Scientist: The target is a type II toxin-antitoxin system RelE/ParE family toxin from Enorma, possibly just one domain of it: MSADDRYEIVATATFENQAREIMWYLFEVGGSLKPAESFLEEIEQAKEQLARFPYMGRTARSAALSRRGYRVLALKNHVIVYIVDDARRRVMLYGVFHQRREYEALL

The starting binder is a nanobody: EVQLVESGGGLVQPGGSLRLSCAASGGLSSGDDLGWFRQAPGKEREFVAAIDLSNGRTAYADSVKGRFTISADNSKNTAYLQMNSLKPEDTAVYYCAKLFFLRPTDWGQGTLVTVSS

Predicted structure:
Amino acid sequence: MSADDRYEIVATATFENQAREIMWYLFEVGGSLKPAESFLEEIEQAKEQLARFPYMGRTARSAALSRRGYRVLALKNHVIVYIVDDARRRVMLYGVFHQRREYEALL
Amino acid sequence: EVQLVESGGGLVQPGGSLRLSCAASGGLSSGDDLGWFRQAPGKEREFVAAIDLSNGRTAYADSVKGRFTISADNSKNTAYLQMNSLKPEDTAVYYCAKLFFLRPTDWGQGTLVTVSS
């Protein structure tokens, strides 16, 4: 596949703030850089995968959110919430949350 | 480009205290943080402490929790590392670093701390 088949990854300010909060939490509780670095590496790998396979995540479980186009990609302990904008060939990252959080209420 | 200048290192007896300073001149941007790392002879550089300059949130390596305190004075673009109850195993060159999402983007030249009788 050529580079022209890749989607652009666009992170919202909300996504960036949430990733930074998780990073600092893992940093604080871990007493080392490693858990936070692993989380950030998961984010980068997810971005690379979504650029090639925008629909690899599941649709949101809520019918209302699914109709709005929300999809969910699972990480080790977190989820990325995103929407595919086919018209602009972009994946819009809207949030990142711990997997056990009731994150659909926050969307 | 930011320049980081550490100071405050020296020779101290076990149980003593030192305060290190890291003055940042030039380009600290929104989202940049400051941290301290150390490297003992023959060992890898290891994380010591970091501070989120925007809100004062801090993180510490387990080996220094309760003994070391990182703080910042944003008006001077300076971070401080207060080191109490020093032990011989704290002997190292201490480096200040600018961090962006945990990646060191710039390093100071280091200041030597020796803890010995």
């Amino acid at each position: 596949m050529s580079a022209d088949d890749r989607y652009e990854i666009v992170a919202t300010a909300t996504f960036e703030n949430q990733a930074r909060e998780i990073m600092w939490y893992l940093f604080e509780v871990g007493g080392s850089l490693k858990p936070a670095e692993s989380f950030l590496e998961e984010i980068e790998q997810a971005k690379e995968q979504l650029a090639r396979f925008p629909y690899m995540g599941r649709t949101a479980r809520s019918a209302a959110l699914s109709r709005r186009g929300y999809r969910v990609l699972a990480l080790k302990n977190h989820v990325i919430v995103y929407i595919v904008d086919d018209a602009r060939r972009r994946v819009m990252l809207y949030g990142v949350f711990h997997q056990r959080r009731e994150y659909e209420a926050l969307l | 480009e930011v320049q980081l200048v550490e100071s405050g290192g020296g020779l101290v007896q076990p149980g003593g205290s030192l305060r290190l300073s890291c003055a940042a001149s030039g380009g600290l941007s929104s989202g940049d943080d400051l941290g301290w790392f150390r490297q003992a002879p023959g060992k890898e550089r290891e994380f010591v402490a970091a501070i989120d300059l925007s809100n004062g949130r801090t993180a510490y390596a387990d080996s220094v929790k309760g003994r070391f305190t990182i703080s910042a004075d944003n008006s001077k673009n300076t971070a401080y590392l207060q080191m109490n109850s020093l032990k011989p195993e704290d002997t190292a060159v201490y480096y200040c670093a600018k961090l962006f999402f945990l990646r060191p983007t710039d390093w100071g030249q280091g200041t030597l701390v020796t803890v010995s009788s």

Where do they meet?

Colleague: On a mostly helical stretch of the target, from Glu16 to Leu40. It offers a hydrophobic surface formed by Met23, Trp24, Phe27, Leu33 and Leu40, bordered by charged Arg20, Glu21 and Glu28. Numbering is sequential along each chain, not by an antibody scheme. All structures and binding verdicts here come from computation, not experiment.

Scientist: Each mutant changes the best design so far and is compared with it. What does p.Arg57Ile do in the binder's CDR2?

Colleague: Arg57 forms salt bridges with target Glu21 and Glu28 and lies against Trp24. The mutant is inferior by the score, and its placement on the target is uncertain. Isoleucine cannot pair with either acid, which probably matters.

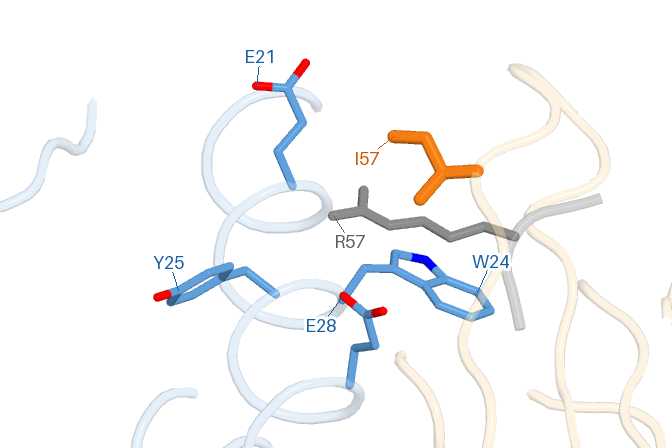
Close-up of p.Arg57Ile with target Glu21, Trp24, Tyr25 and Glu28, showing the old side chain in gray, the new one in orange and target residues in blue. These views use one predicted model apiece and draw its polar contacts as dashes; a bond that most other predictions lack is treated as absent in the text.

Scientist: And p.Ala50Phe, also in CDR2?

Colleague: Ala50 rests against target Trp24 and Phe27. The predicted effect is negative, with no reliable binding mode. A ring may not fit where a methyl group already meets those aromatics.

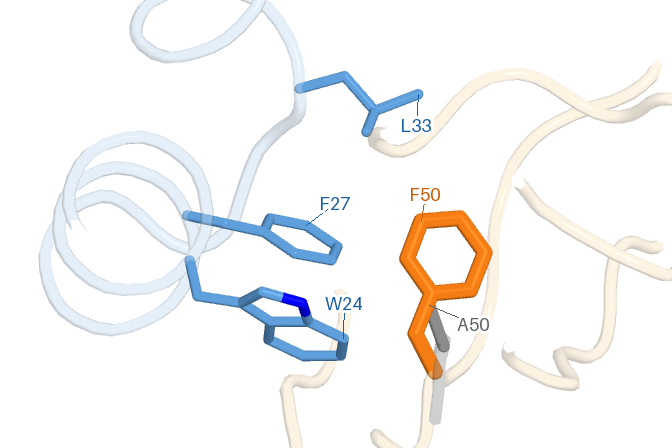
The p.Ala50Phe change beside target Trp24, Phe27 and Leu33.

Scientist: What about p.Gly31Trp + p.Arg57Asp?

Colleague: The backbone of binder Gly31, in CDR1, hydrogen-bonds to target Arg20, while Arg57 bridges the two glutamates. This pair is inferior by the score and cannot be placed confidently. Aspartate would plausibly repel those glutamates, but its share cannot be separated from the tryptophan's.

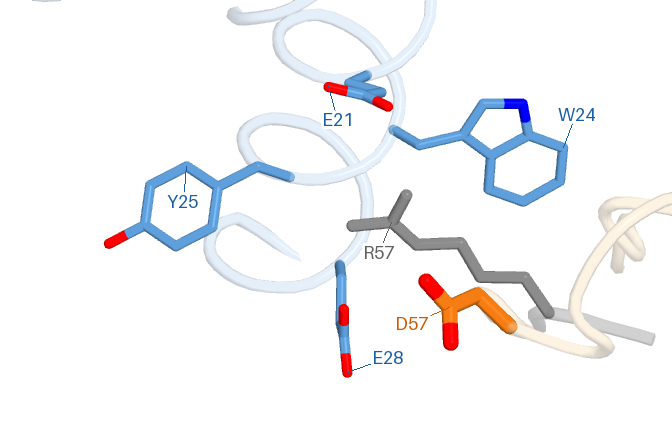
The p.Arg57Asp change with target Glu21, Trp24, Tyr25 and Glu28.

Scientist: How does p.Phe101Glu fare in CDR3?

Colleague: Phe101 packs against target Arg20, Met23 and Leu40. The predicted effect is neutral, so phenylalanine stays. Glutamate only grazes Met23 and Leu40, which suggests the original ring contributes modestly.

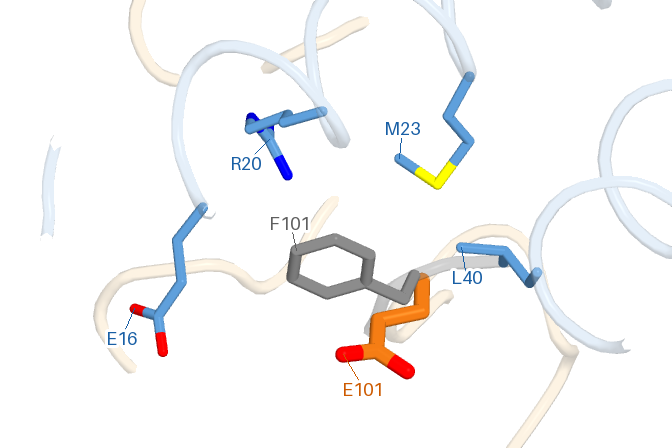
The p.Phe101Glu change near target Glu16, Arg20, Met23 and Leu40.

Scientist: What happens with p.Ala59Phe?

Colleague: Ala59, in CDR2, sits against target Trp24, Phe27 and Glu28. By the score, the mutant is inferior. No dependable complex emerges, perhaps because the space is too tight for a ring.

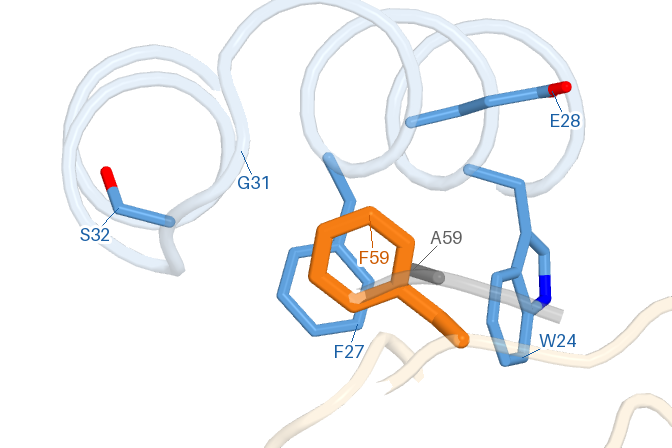
The p.Ala59Phe change with target Trp24, Phe27, Glu28, Gly31 and Ser32.

Scientist: And p.Asp52Met?

Colleague: Asp52, in CDR2, makes a salt bridge with target Arg20 and both hydrogen-bonds to and packs against Trp24. The mutant is about level by the score and is not kept. Methionine lies along Arg20, Glu21 and Trp24. Binder Ser54 gains a hydrogen bond to Arg20 and Arg57 reaches target Tyr25, while some packing on target Phe27 and Leu33 disappears. The acid seems replaceable.

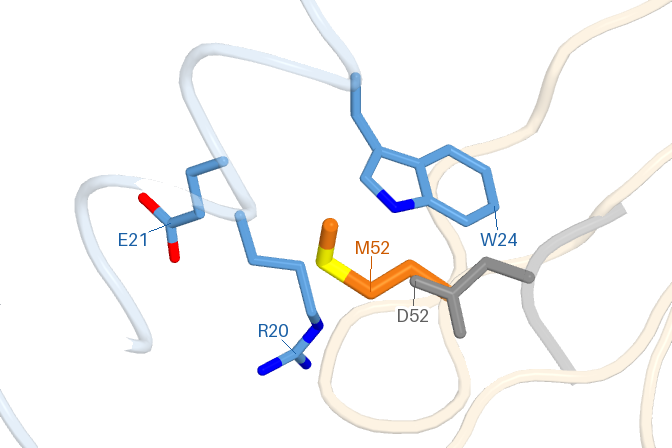
The p.Asp52Met change beside target Arg20, Glu21 and Trp24.

Scientist: What does p.Gly31Gln do?

Colleague: Binder Gly31 offers only its backbone bond to target Arg20. The predicted effect is neutral, and glycine remains. Glutamine keeps that bond and adds one to target Asn17. Contacts also appear elsewhere, but lost packing on target Phe27, Glu28 and Leu33 may offset the gains.

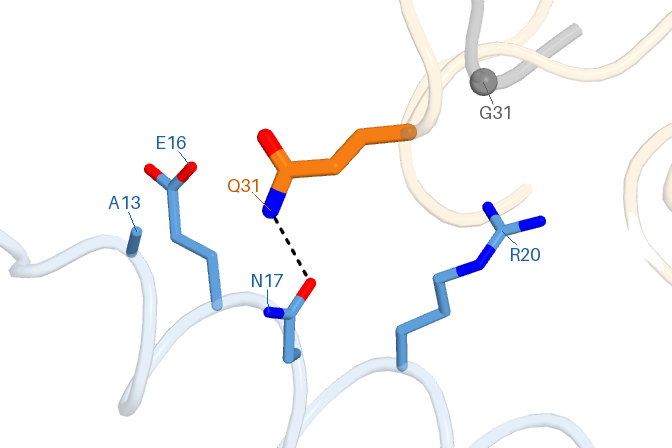
The p.Gly31Gln change with target Ala13, Glu16, Asn17 and Arg20.

Scientist: How about p.Arg57Tyr?

Colleague: That replaces the side chain spanning target Glu21, Trp24 and Glu28. The predicted effect is negative, and the binding mode is unresolved. A ring could suit Trp24, but tyrosine offers the acids no positive charge.

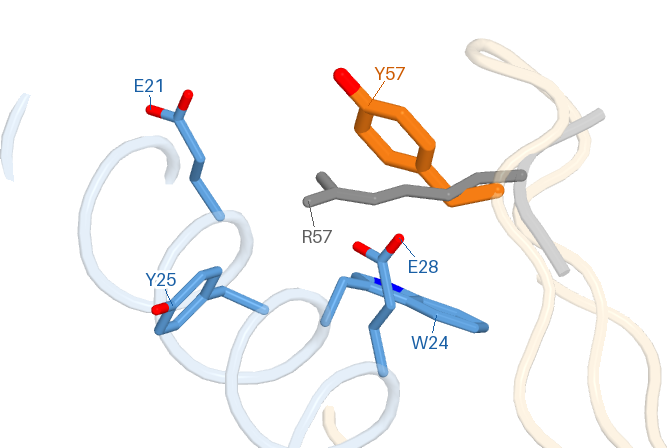
The p.Arg57Tyr change near target Glu21, Trp24, Tyr25 and Glu28.

Scientist: And p.Asp33Gly + p.Asp52Glu?

Colleague: Binder Asp33, in CDR1, and Asp52 both pair with target Arg20, and Asp52 also contacts Trp24. The mutant is inferior by the score, with no trustworthy placement. Removing one acid and lengthening the other may disrupt the pairing, though either change could be responsible.

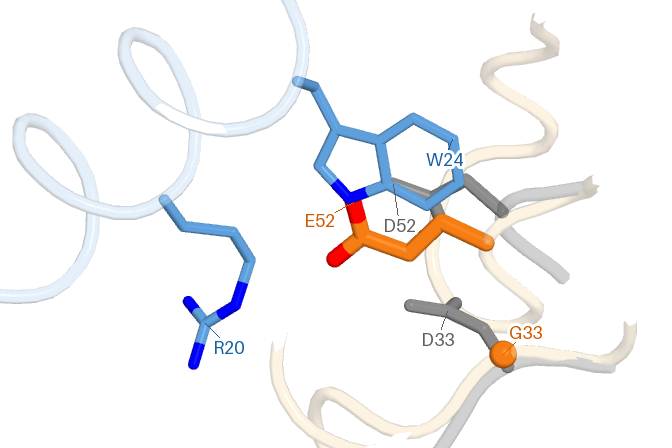
The p.Asp33Gly + p.Asp52Glu changes with target Arg20 and Trp24.

Scientist: What comes of p.Arg57Leu + p.Leu102His?

Colleague: Arg57 holds the target's glutamates, and Leu102, in CDR3, nestles among target Met23, Phe27, Leu33, Ala36 and Leu40. Their predicted effect together is negative, and the docking is uncertain. The pair removes a charge and puts a polar ring in a greasy pocket, and either could hurt.

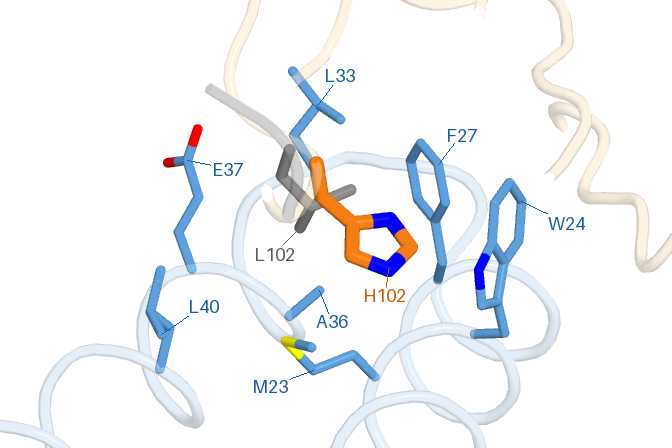
The p.Leu102His change among target Met23, Trp24, Phe27, Leu33, Ala36, Glu37 and Leu40.

Scientist: And p.Arg57Thr?

Colleague: Arginine here reaches across target Trp24 to Glu21 and Glu28. Threonine is inferior by the score and yields no convincing complex. A short, uncharged side chain presumably cannot replace the salt bridges, even with a hydroxyl.

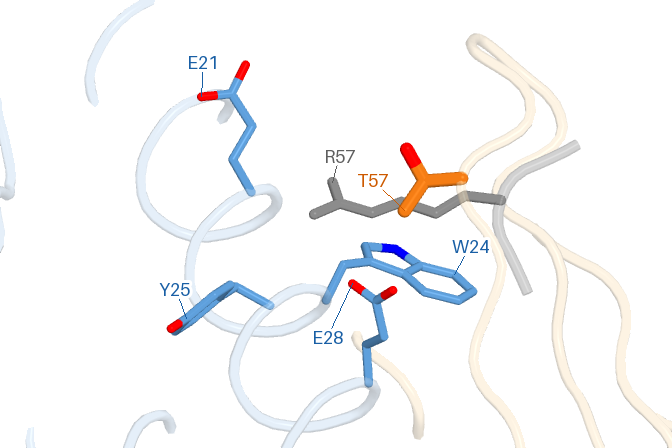
The p.Arg57Thr change beside target Glu21, Trp24, Tyr25 and Glu28.

Scientist: What does p.Phe101Trp do?

Colleague: Phe101 covers target Arg20, Met23 and Leu40. The predicted effect is strongly positive, and this becomes the best design so far. Tryptophan keeps those partners and extends to target Glu16 and Ala19. Its larger ring system probably fills a stretch of helix surface that phenylalanine only partly covers.

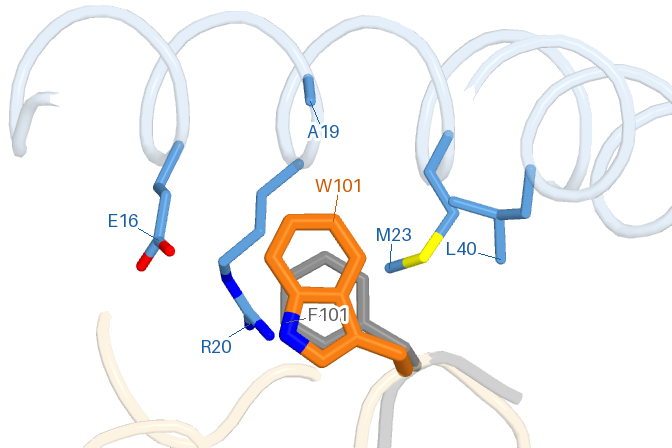
The p.Phe101Trp change with target Glu16, Ala19, Arg20, Met23 and Leu40.

Scientist: With Trp101 in place, how does p.Arg57Met fare?

Colleague: Arg57 still pairs with target Glu21 and Glu28 and touches Trp24. The mutant is inferior by the score. Methionine keeps the Trp24 contact but loses both salt bridges. In the framework, Phe47 leaves target Leu33, and Asp62 loses its backbone hydrogen bond to target Gly31. Length and packing apparently cannot substitute for charge.

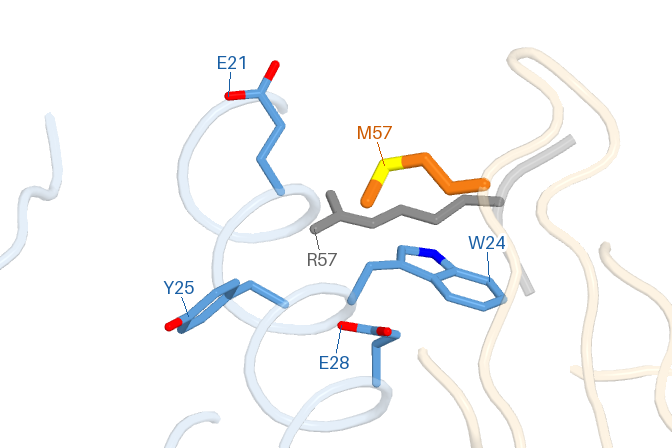
The p.Arg57Met change near target Glu21, Trp24, Tyr25 and Glu28.

Scientist: And p.Gly31Leu?

Colleague: In this design, binder Gly31 only brushes target Arg20. The predicted effect is positive, so Leu31 joins Trp101 in the best design so far. Leucine makes no consistent contact with the target, so the contacts do not explain the gain.

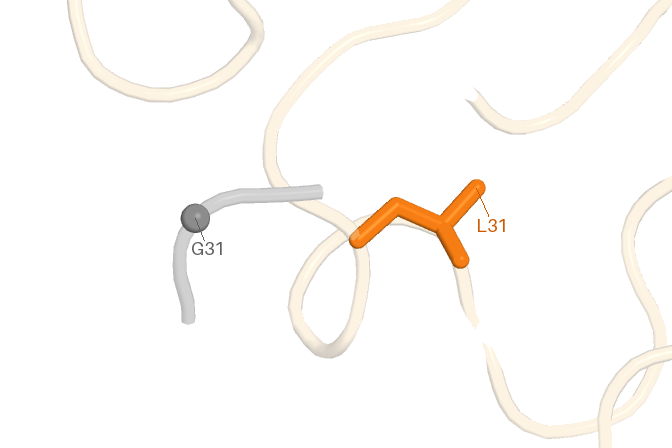
The p.Gly31Leu change, with the old binder overlaid on the new pose and no target residue near enough to draw.

Scientist: What about p.Asp52Ser + p.Pro104Val?

Colleague: Asp52 pairs with target Arg20 and leans on Trp24, while Pro104, in CDR3, has no lasting target contact. The mutant is superior by the score, and both changes carry forward. Serine keeps the Trp24 contact without the salt bridge, and valine stays clear of the target. Binder Phe47 gains target Ser32, while Ala59 leaves Trp24. The binder may settle slightly differently, but neither change can be credited alone.

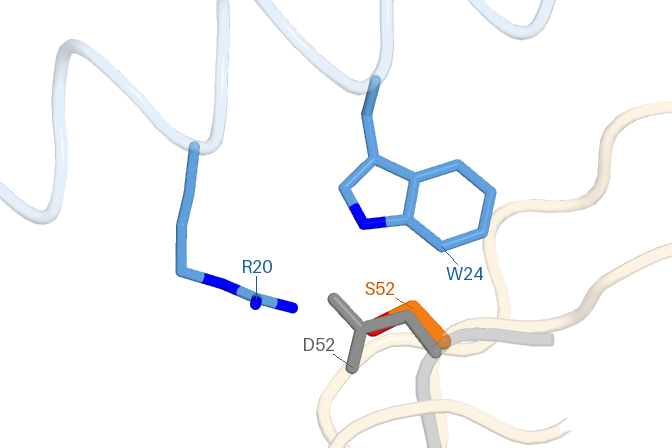
The p.Asp52Ser change beside target Arg20 and Trp24.

Scientist: How does p.Ala59Val + p.Trp101Phe compare?

Colleague: Ala59 now touches target Phe27, and Trp101 spans Glu16, Ala19, Arg20, Met23 and Leu40. The predicted effect is strongly negative. Valine adds a Trp24 contact, but phenylalanine loses Met23, binder Phe47 leaves target Ser32, and Asp62 lets go of target Gly31. Undoing the earlier tryptophan gain is a likely cost, and valine may add crowding.

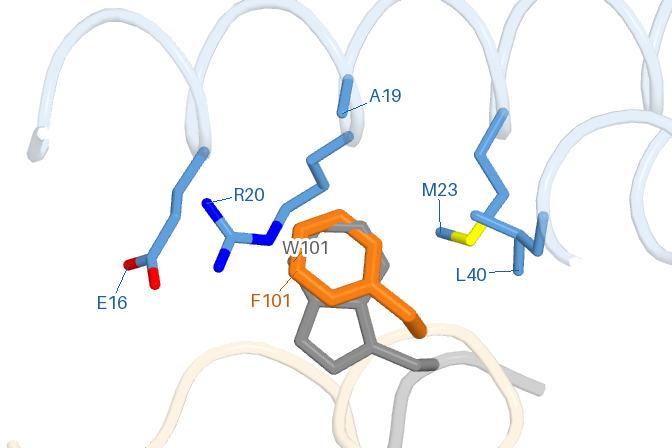
The p.Trp101Phe change with target Glu16, Ala19, Arg20, Met23 and Leu40.

Scientist: And p.Ile51Val + p.Leu102Phe?

Colleague: Ile51, in CDR2, hardly meets target Trp24, whereas Leu102 contacts Met23, Phe27, Ala36, Glu37 and Leu40. By the score, the pair is inferior. Valine remains peripheral. Phenylalanine picks up target Trp24 and Leu33 but gives up Glu37 and Leu40, and framework contacts rearrange, with Asp62 losing target Gly31. The ring may shift the binder, although its effect is not isolated.

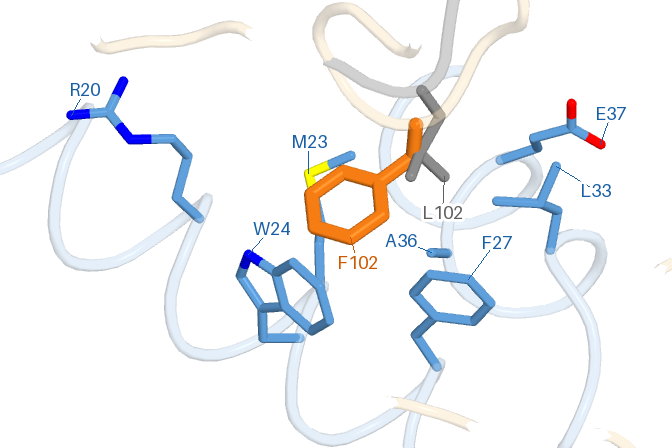
The p.Leu102Phe change among target Arg20, Met23, Trp24, Phe27, Leu33, Ala36 and Glu37.

Scientist: What happens with p.Asp33Gln + p.Leu102Trp?

Colleague: Asp33 pairs with target Arg20 and packs against Trp24, and Leu102 occupies its hydrophobic pocket. The mutant is far inferior by the score. Glutamine keeps only Trp24, though binder Asp32 takes up a salt bridge with Arg20. Tryptophan reaches target Arg20, Trp24 and Leu33 but abandons Glu37 and Leu40, and binder Asp62 again loses target Gly31. The altered charge pairing, the extra bulk or both could be responsible.

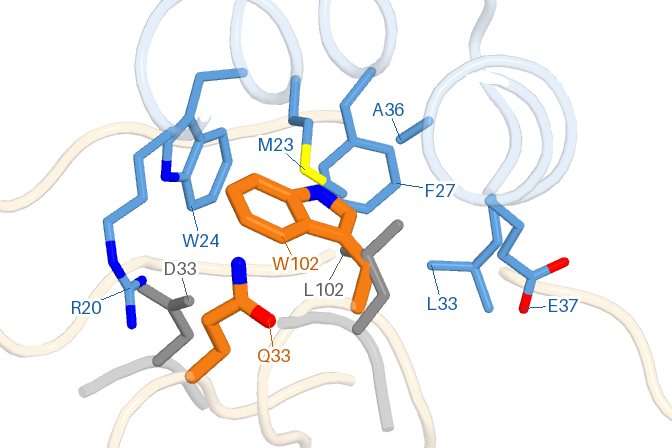
The p.Asp33Gln + p.Leu102Trp changes with target Arg20, Met23, Trp24, Phe27, Leu33, Ala36 and Glu37.

Scientist: And p.Ala59Leu?

Colleague: Ala59 rests on target Phe27. The predicted effect is strongly negative. Leucine still touches that ring, but binder Ala50 loses it, Phe47 loses target Ser32, and Asp62 loses its backbone bond to target Gly31. The larger side chain probably props the surfaces apart, consistent with the mutants carrying phenylalanine or valine here.

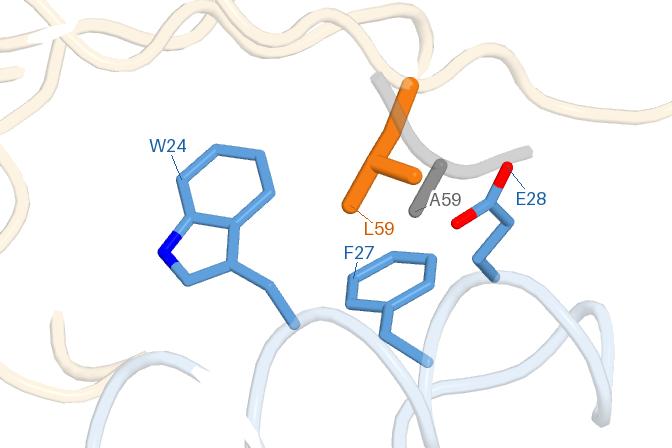
The p.Ala59Leu change beside target Trp24, Phe27 and Glu28.

Scientist: Which design is best overall?

Colleague: The one carrying p.Gly31Leu + p.Asp52Ser + p.Phe101Trp + p.Pro104Val. It is far superior to the start by the score, and its interface is predicted with confidence: EVQLVESGGGLVQPGGSLRLSCAASGGLSSLDDLGWFRQAPGKEREFVAAISLSNGRTAYADSVKGRFTISADNSKNTAYLQMNSLKPEDTAVYYCAKLFWLRVTDWGQGTLVTVSS

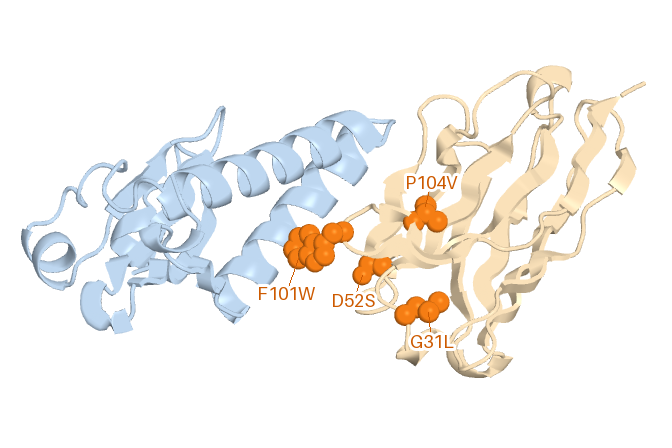
The whole final complex, with the target in pale blue, the binder in pale orange and side chains that differ from the start as orange spheres.

Scientist: So what does this target want from a binder?

Colleague: The predictions favor two hydrophobic anchors in CDR3: a broad tryptophan at 101, reaching from target Glu16 to Leu40, and leucine at 102, between target Met23, Phe27 and Leu40. They favor arginine at 57 to pair with target Glu21 and Glu28, and small alanines at 50 and 59 against target Phe27. That close fit appears to help framework Phe47 and Asp62 hold the target's Gly31 to Leu33 stretch.

They also support keeping binder Asp33 opposite target Arg20, although it, like Leu102, is only ever replaced alongside another change. Position 52 needs no acid. Binder Leu31 is favored for reasons the contacts leave open, and Ser52 and Val104 are supported only as a pair. The predictions argue against removing the positive charge at 57, enlarging 50 or 59 and, more tentatively, putting a ring at 102.